# Reading the interface of a minibinder against a VapC toxin

The starting design is a 92-residue minibinder that lays a five-stranded sheet across the helices and loops of its target, a bacterial VapC family toxin from a type II toxin-antitoxin system. All structures and binding outcomes here are computed predictions, not laboratory measurements.

Target: MPSKNHASALVLDGSVAVAWCFSDEADQYADRIAGAFPSLQAVVPAIWHLEVANALLMGERRKRSLPADTAQWLAYLRSLPVIVECDSVMS

Starting design: NPNLPIKETILKISKNYINVFFLAEGEGYTISANALIKKEGDKYVYKAWATYEDSDGTRIIKHEETFTAKSLKEIKKQARKLFKEFIKEILQ

Predicted structure:
């Protein structure tokens, strides 16, 4: 590993994951990111899971999704092999 | 316990990907697996991996490369079998 320069880590914001969770927010970039797991080295902000959780809850309030959908998506997002940026607290 | 209840969910990830997601919850830990599926022509191509989560975080503990199958039913059957074997291996 140290003898080779692997591909750089890719920083993801919450909008990518939101595009996955809501079918009316289709996004070509989000599609490519989804297809790159699990080998993708993705870095997310410390607040990433919270950001997406808030968007999913807003979707429930606006009747775009059900509470069961929110629970399933959050479990999926927790299962993704992302690197959480622990030295940055944006909020 | 190799007899943990398994919850299976199908997630539609945007327009192009279907993910079959498996979840088994134990005391203080969660084991999950993903089969990420894309249709290519008259076949399905999928990738599979498994993760383990506890109080220390989530980590990939098994990664499988690309497979092909003729139907989603076949993929779900294969992936479920692999997940059951993985749970058994972990809980030994």
């Amino acid at each position: 590993m140290p003898s080779k320069n692997h591909a750089s880590a890719l920083v993801l914001d919450g909008s990518v994951a939101v595009a996955w969770c809501f079918s009316d927010e289709a996004d070509q970039y989000a599609d490519r990111i989804a297809g790159a797991f699990p080998s993708l080295q993705a870095v997310v902000p410390a607040i990433w899971h919270l950001e997406v959780a808030n968007a999913l809850l807003m979707g429930e309030r606006r009747k775009r999704s059900l509470p069961a959908d929110t629970a399933q998506w959050l479990a999926y997002l927790r299962s993704l092999p992302v690197i959480v940026e622990c030295d940055s607290v944006m909020s | 316990n190799p007899n943990l209840p398994i919850k299976e969910t199908i997630l539609k990830i945007s327009k192009n990907y279907i993910n079959v997601f498996f979840l088994a919850e134990g005391e203080g830990y969660t084991i999950s697996a993903n089969a990420l599926i894309k249709k290519e022509g008259d076949k399905y191509v999928y990738k599979a991996w498994a993760t383990y989560e506890d109080s220390d975080g989530t980590r990939i503990i098994k990664h499988e490369e690309t497979f092909t199958a003729k139907s989603l039913k076949e993929i779900k059957k294969q992936a479920r079998k692999l997940f059951k074997e993985f749970i058994k291996e972990i809980l030994q």

Binder residues Leu11, Ile13, Asn19 and Phe21 gather around target Tyr76, while the binder's fourth and fifth strands reach the loops carrying target Pro38 and Pro81. Each variant is compared with its parent, the best design so far. Residues belong to the binder unless marked as the target's.

## 1. p.Asn34Ala + p.Trp49Val

Asn34 hydrogen-bonds to target Ser79, and Trp49 rests against target Phe37 and Pro38. Is this variant predicted to bind more strongly, more weakly or the same?

Far more weakly. No reliable pose emerges. Losing a hydrogen bond and a broad ring could both matter, but their effects cannot be separated.

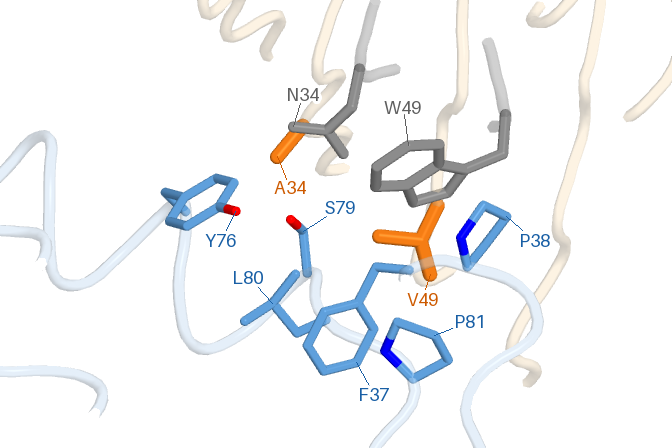
p.Asn34Ala + p.Trp49Val on the parent's pose, with old side chains gray, new ones orange, and target residues, including Phe37, Pro38 and Ser79, blue. In every panel, a dashed line is a polar contact in that particular model; only those that persist from model to model count as bonds in the text.

## 2. p.Trp49Val + p.Glu53Ser

Trp49 covers target Phe37 and Pro38, and Glu53 forms a salt bridge with target Arg78. In what direction, if any, does predicted binding move?

Sharply downward, again without a reliable pose. Suspicion falls on the shared Val49, probably too small to cover the target loop.

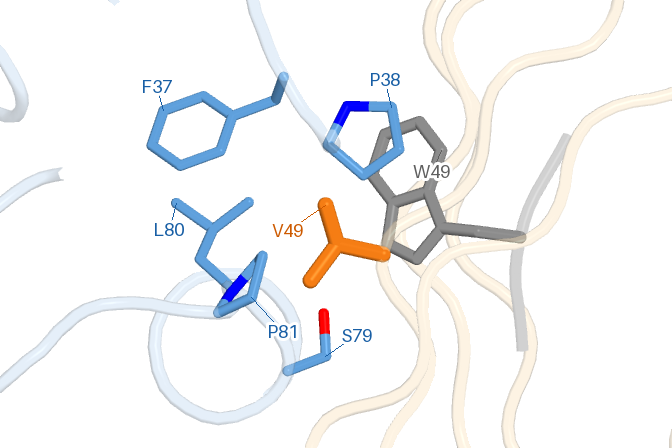
p.Trp49Val on the parent's pose, near target Phe37 and Pro38.

## 3. p.Ile60Val

Ile60 touches target Pro81. What does shortening it do to predicted affinity?

Nothing meaningful, so the parent stays. Valine still reaches that proline, suggesting the extra carbon is dispensable.

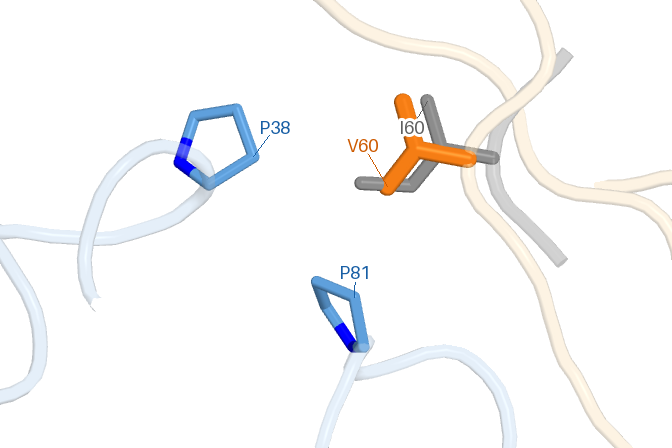
p.Ile60Val with target Pro38 and Pro81.

## 4. p.Lys47Val

Lys47 hydrogen-bonds to the backbone of target Gly35 and Phe37. Is modelled binding stronger, weaker or unchanged with valine?

Weaker. Valine touches target Pro38, but its side chain cannot donate hydrogen bonds, which likely explains the loss.

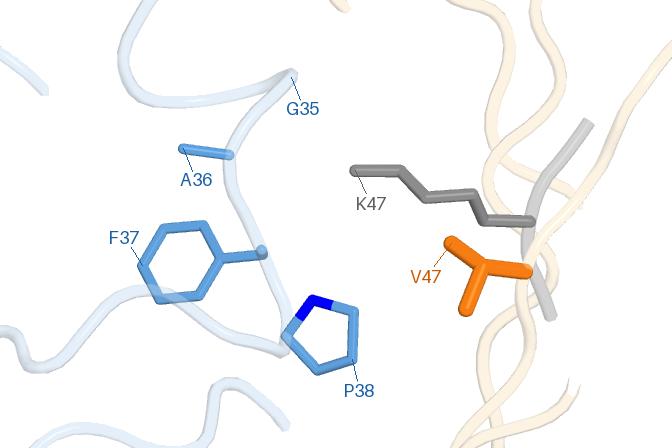
p.Lys47Val beside target Gly35, Phe37 and Pro38.

## 5. p.Glu53Trp

Glu53 pairs its charge with target Arg78. Which way, if any, does tryptophan move predicted binding?

Upward, and this variant becomes the parent. Trp53 lies against target Arg78 and Ser79, while Leu23 gains contact with target Ala75 and Arg78. A broad ring against arginine may be worth more than a salt bridge competing with water.

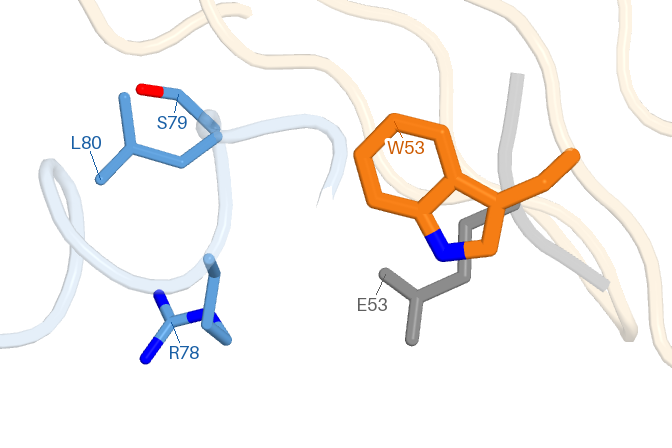
p.Glu53Trp near target Arg78 and Ser79, with the old binder laid onto the new pose.

## 6. p.Leu11Ile

Leu11 sits against target Gln72, Trp73 and Tyr76. What does its isomer do to computed affinity?

Affinity holds steady, and the parent stays. Isoleucine keeps the same partners, so the exact branching seems unimportant.

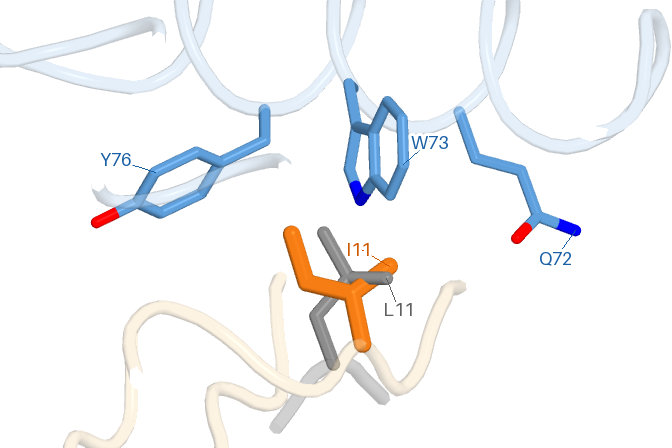
p.Leu11Ile facing target Gln72, Trp73 and Tyr76.

## 7. p.Leu23Met + p.Arg59Glu

Leu23 contacts target Ala75, Arg78 and Ser79, and Arg59 hydrogen-bonds to the backbone of target Pro81 and Val82. Is the prediction a stronger binder, a weaker one or no change?

A weaker one. Met23 keeps leucine's partners, but Glu59 only grazes target Pro81. Glutamate's inability to donate those hydrogen bonds is a plausible cause, though it is not tested alone.

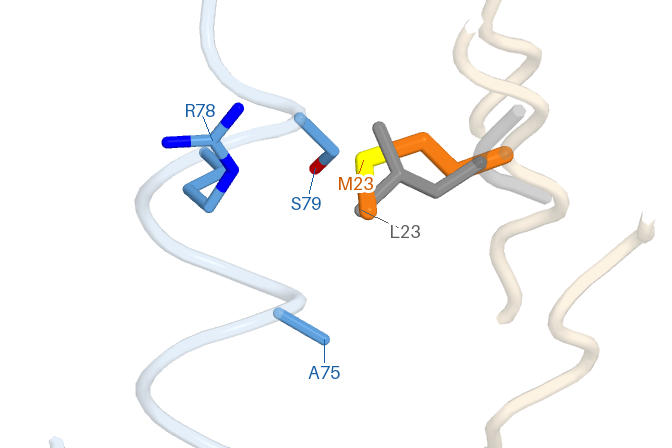
p.Leu23Met beside target Ala75, Arg78 and Ser79.

## 8. p.Asn19Phe + p.Phe21Tyr

Both original residues touch target Tyr76, and Phe21 also meets target Ala75 and Ser79. Where, if anywhere, does modelled binding move?

Far downward. Both new rings touch target Tyr76, but Tyr21 loses target Ser79, and Leu23 and Glu25 lose target Arg78. Two enlarged neighbours may crowd the helix.

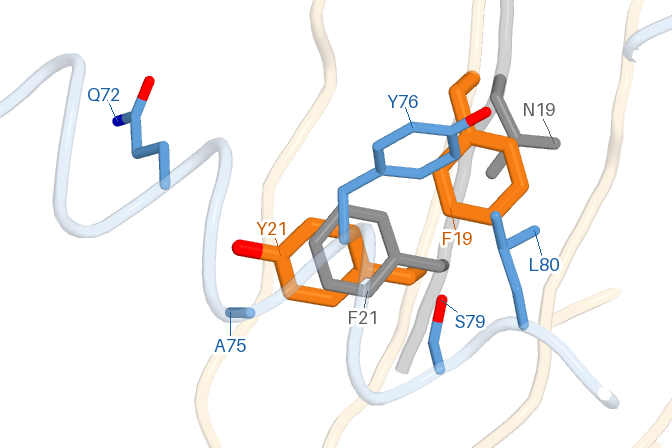
p.Asn19Phe + p.Phe21Tyr around target Ala75, Tyr76 and Ser79.

## 9. p.Phe21Tyr + p.Trp53Gln

Phe21 meets target Ala75, Tyr76 and Ser79, while Trp53 covers target Arg78 and Ser79. What does this pair do to expected affinity?

It lowers it. Tyr21 adds a hydrogen bond to the backbone of target Ala75, but Gln53 hardly reaches target Arg78, and Leu23 loses its packing. The lost surface probably outweighs the new bond.

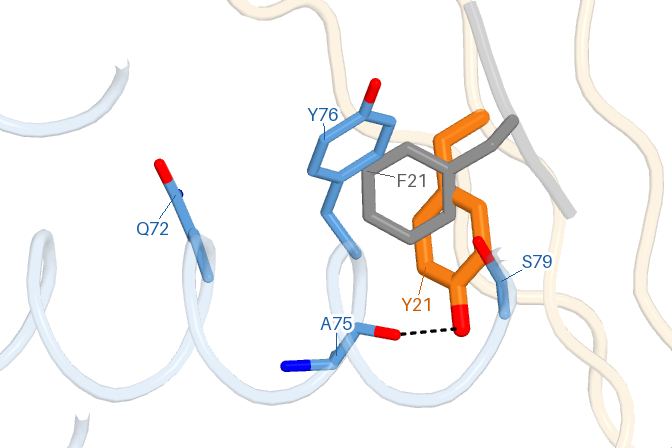
p.Phe21Tyr with target Ala75, Tyr76 and Ser79.

## 10. p.Leu11Phe

Leu11 contacts target Gln72, Trp73 and Tyr76. Does a ring make predicted binding stronger, weaker or no different?

About the same, so the parent stays. Phe11 keeps those partners. Ile13 and Ser14 gain contact with target Trp20 while Leu23 loses its packing, changes that may cancel.

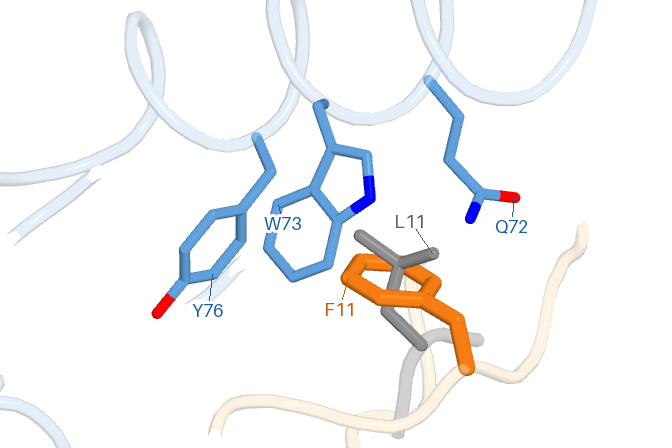
p.Leu11Phe facing target Gln72, Trp73 and Tyr76.

## 11. p.Asn16Arg + p.Phe21Tyr

Asn16, in a loop, hydrogen-bonds to target Asp31, and Phe21 lies on target Ala75, Tyr76 and Ser79. In what direction, if any, does computed binding go?

Downward. Despite its opposite charge, Arg16 only brushes target Asp31, while Tyr21 hydrogen-bonds to the backbone of target Gln72. Either the lost loop bond or the added hydroxyl could be responsible.

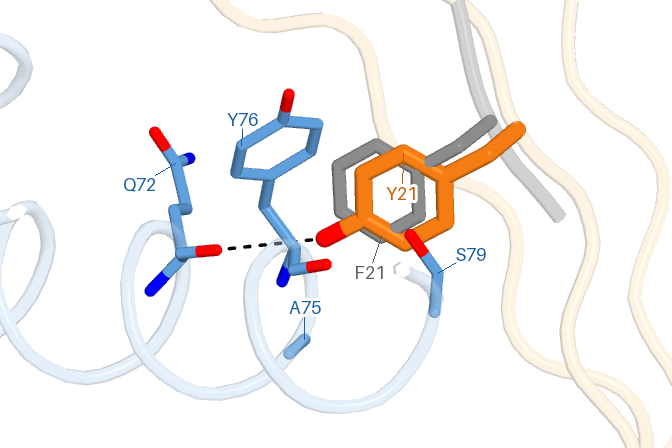
p.Phe21Tyr near target Gln72, Ala75 and Tyr76.

## 12. p.Ile13Arg + p.His63Ile

Ile13, on the first strand, touches target Trp73 and Tyr76. His63, on the fifth, touches target Pro38. What happens to predicted affinity?

It rises, and both mutations join Trp53 in the parent. Arg13 has no stable target contact, and Ile63 stays on the proline. The pose shifts: Lys12 and Tyr17 now bond to target Asp31 in place of Ser14 and Asn16. The new seating or better nonpolar packing on proline may help, but neither mutation can be credited alone.

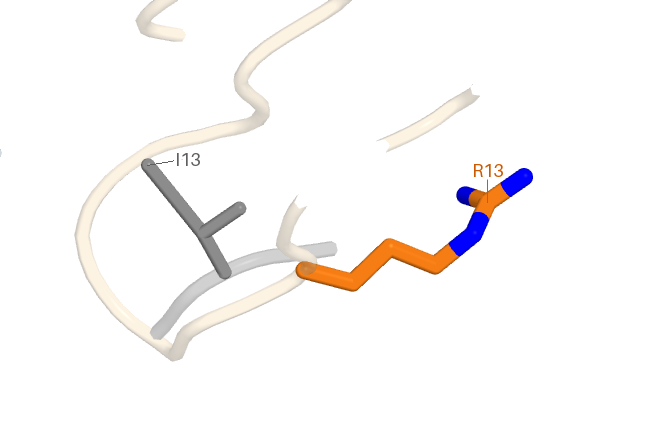
p.Ile13Arg with the old binder laid onto the new pose and no target residue near enough to draw.

## 13. p.Asn16Ile

Asn16 now has no lasting target contact. Is modelled binding stronger, weaker or unchanged with isoleucine?

Weaker. Ile16 grazes target Asp31, the pose shifts, and Lys12 and Tyr17 lose their bonds to that aspartate. Asparagine may help shape the loop between them.

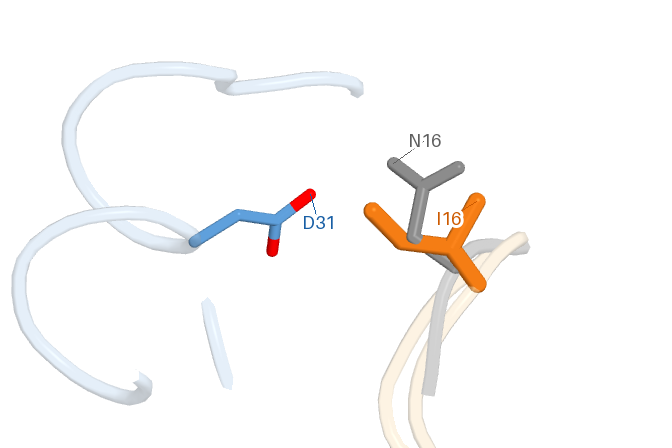
p.Asn16Ile near target Asp31, with the old binder laid onto the new pose.

## 14. p.Lys12Ala + p.Phe21Tyr

Lys12 forms a salt bridge with target Asp31, and Phe21 rests on target Ala75 and Tyr76. Which way, if any, does expected binding move?

Downward. The pose shifts and Ala12 makes no stable contact. Tyr21 again bonds to the backbone of target Gln72, which apparently cannot offset the missing salt bridge.

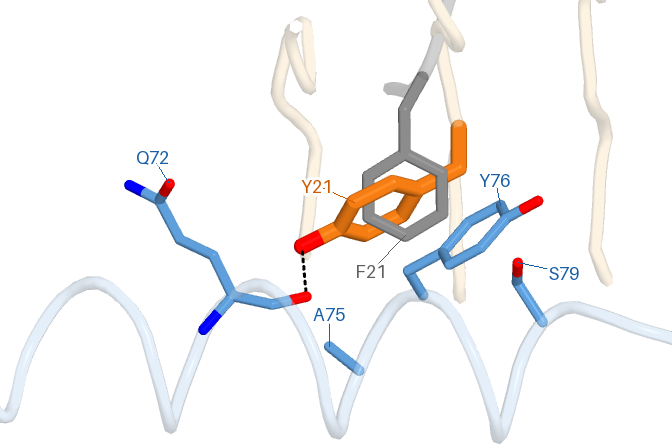
p.Phe21Tyr beside target Gln72, Tyr76 and Ser79.

## 15. p.Phe21Tyr + p.Leu36Ile

Phe21 contacts target Ala75 and Tyr76, and Leu36 lies against target Gly35. What do these mutations do to computed affinity?

They lower it greatly, leaving no reliable pose whose contacts could explain why. Every variant with Tyr21 has fared worse, though always alongside another mutation.

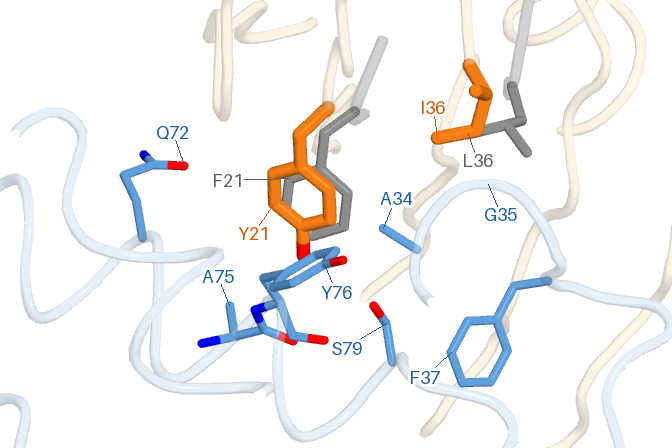
p.Phe21Tyr + p.Leu36Ile with target Gly35, Ala75 and Tyr76.

## 16. p.Arg59Trp + p.Glu64Tyr

Arg59 now hydrogen-bonds to the backbone of target Arg78 and Leu80, while Glu64 has no stable target contact. Is predicted binding stronger, weaker or unchanged?

Stronger, and both mutations are kept. Trp59 retains the bond to target Arg78 and lies against target Leu80 and Pro81, while Tyr64 still lacks a stable contact. Tryptophan, offering both a donor and a nonpolar face, is the likelier contributor, though it is not tested alone.

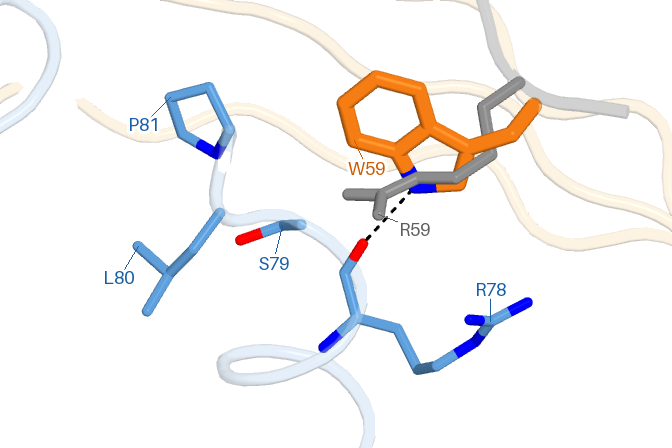
p.Arg59Trp beside target Arg78, Leu80 and Pro81.

## What this target wants

The best design carries p.Ile13Arg + p.Glu53Trp + p.Arg59Trp + p.His63Ile + p.Glu64Tyr and is predicted to bind far better than the start.

Final design: NPNLPIKETILKRSKNYINVFFLAEGEGYTISANALIKKEGDKYVYKAWATYWDSDGTWIIKIYETFTAKSLKEIKKQARKLFKEFIKEILQ

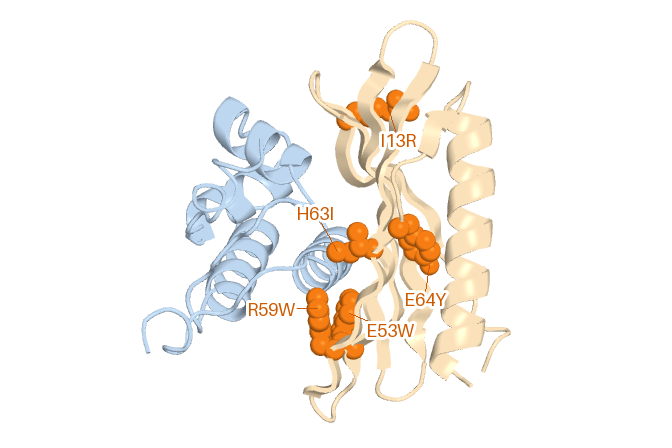
The final complex, with the target pale blue, the binder pale orange and mutated side chains as orange spheres.

The predictions favor broad aromatic side chains around target residues 78 to 81. The evidence is clearest for Trp53 and suggestive for Trp59 and Trp49, which also covers target Phe37 and Pro38. On the helix carrying target Tyr76, they favor Phe21 and a hydrophobic residue at binder position 11, where leucine, isoleucine and phenylalanine perform alike. Elsewhere, they favor Lys12 opposite target Asp31, asparagine at binder position 16, and Leu36, Lys47 and Ile63 around target Gly35 and Pro38.

They argue against Val47 and Ile16 and, on evidence from paired mutations only, against Tyr21, Glu59 and shrinking Trp49 or Trp53.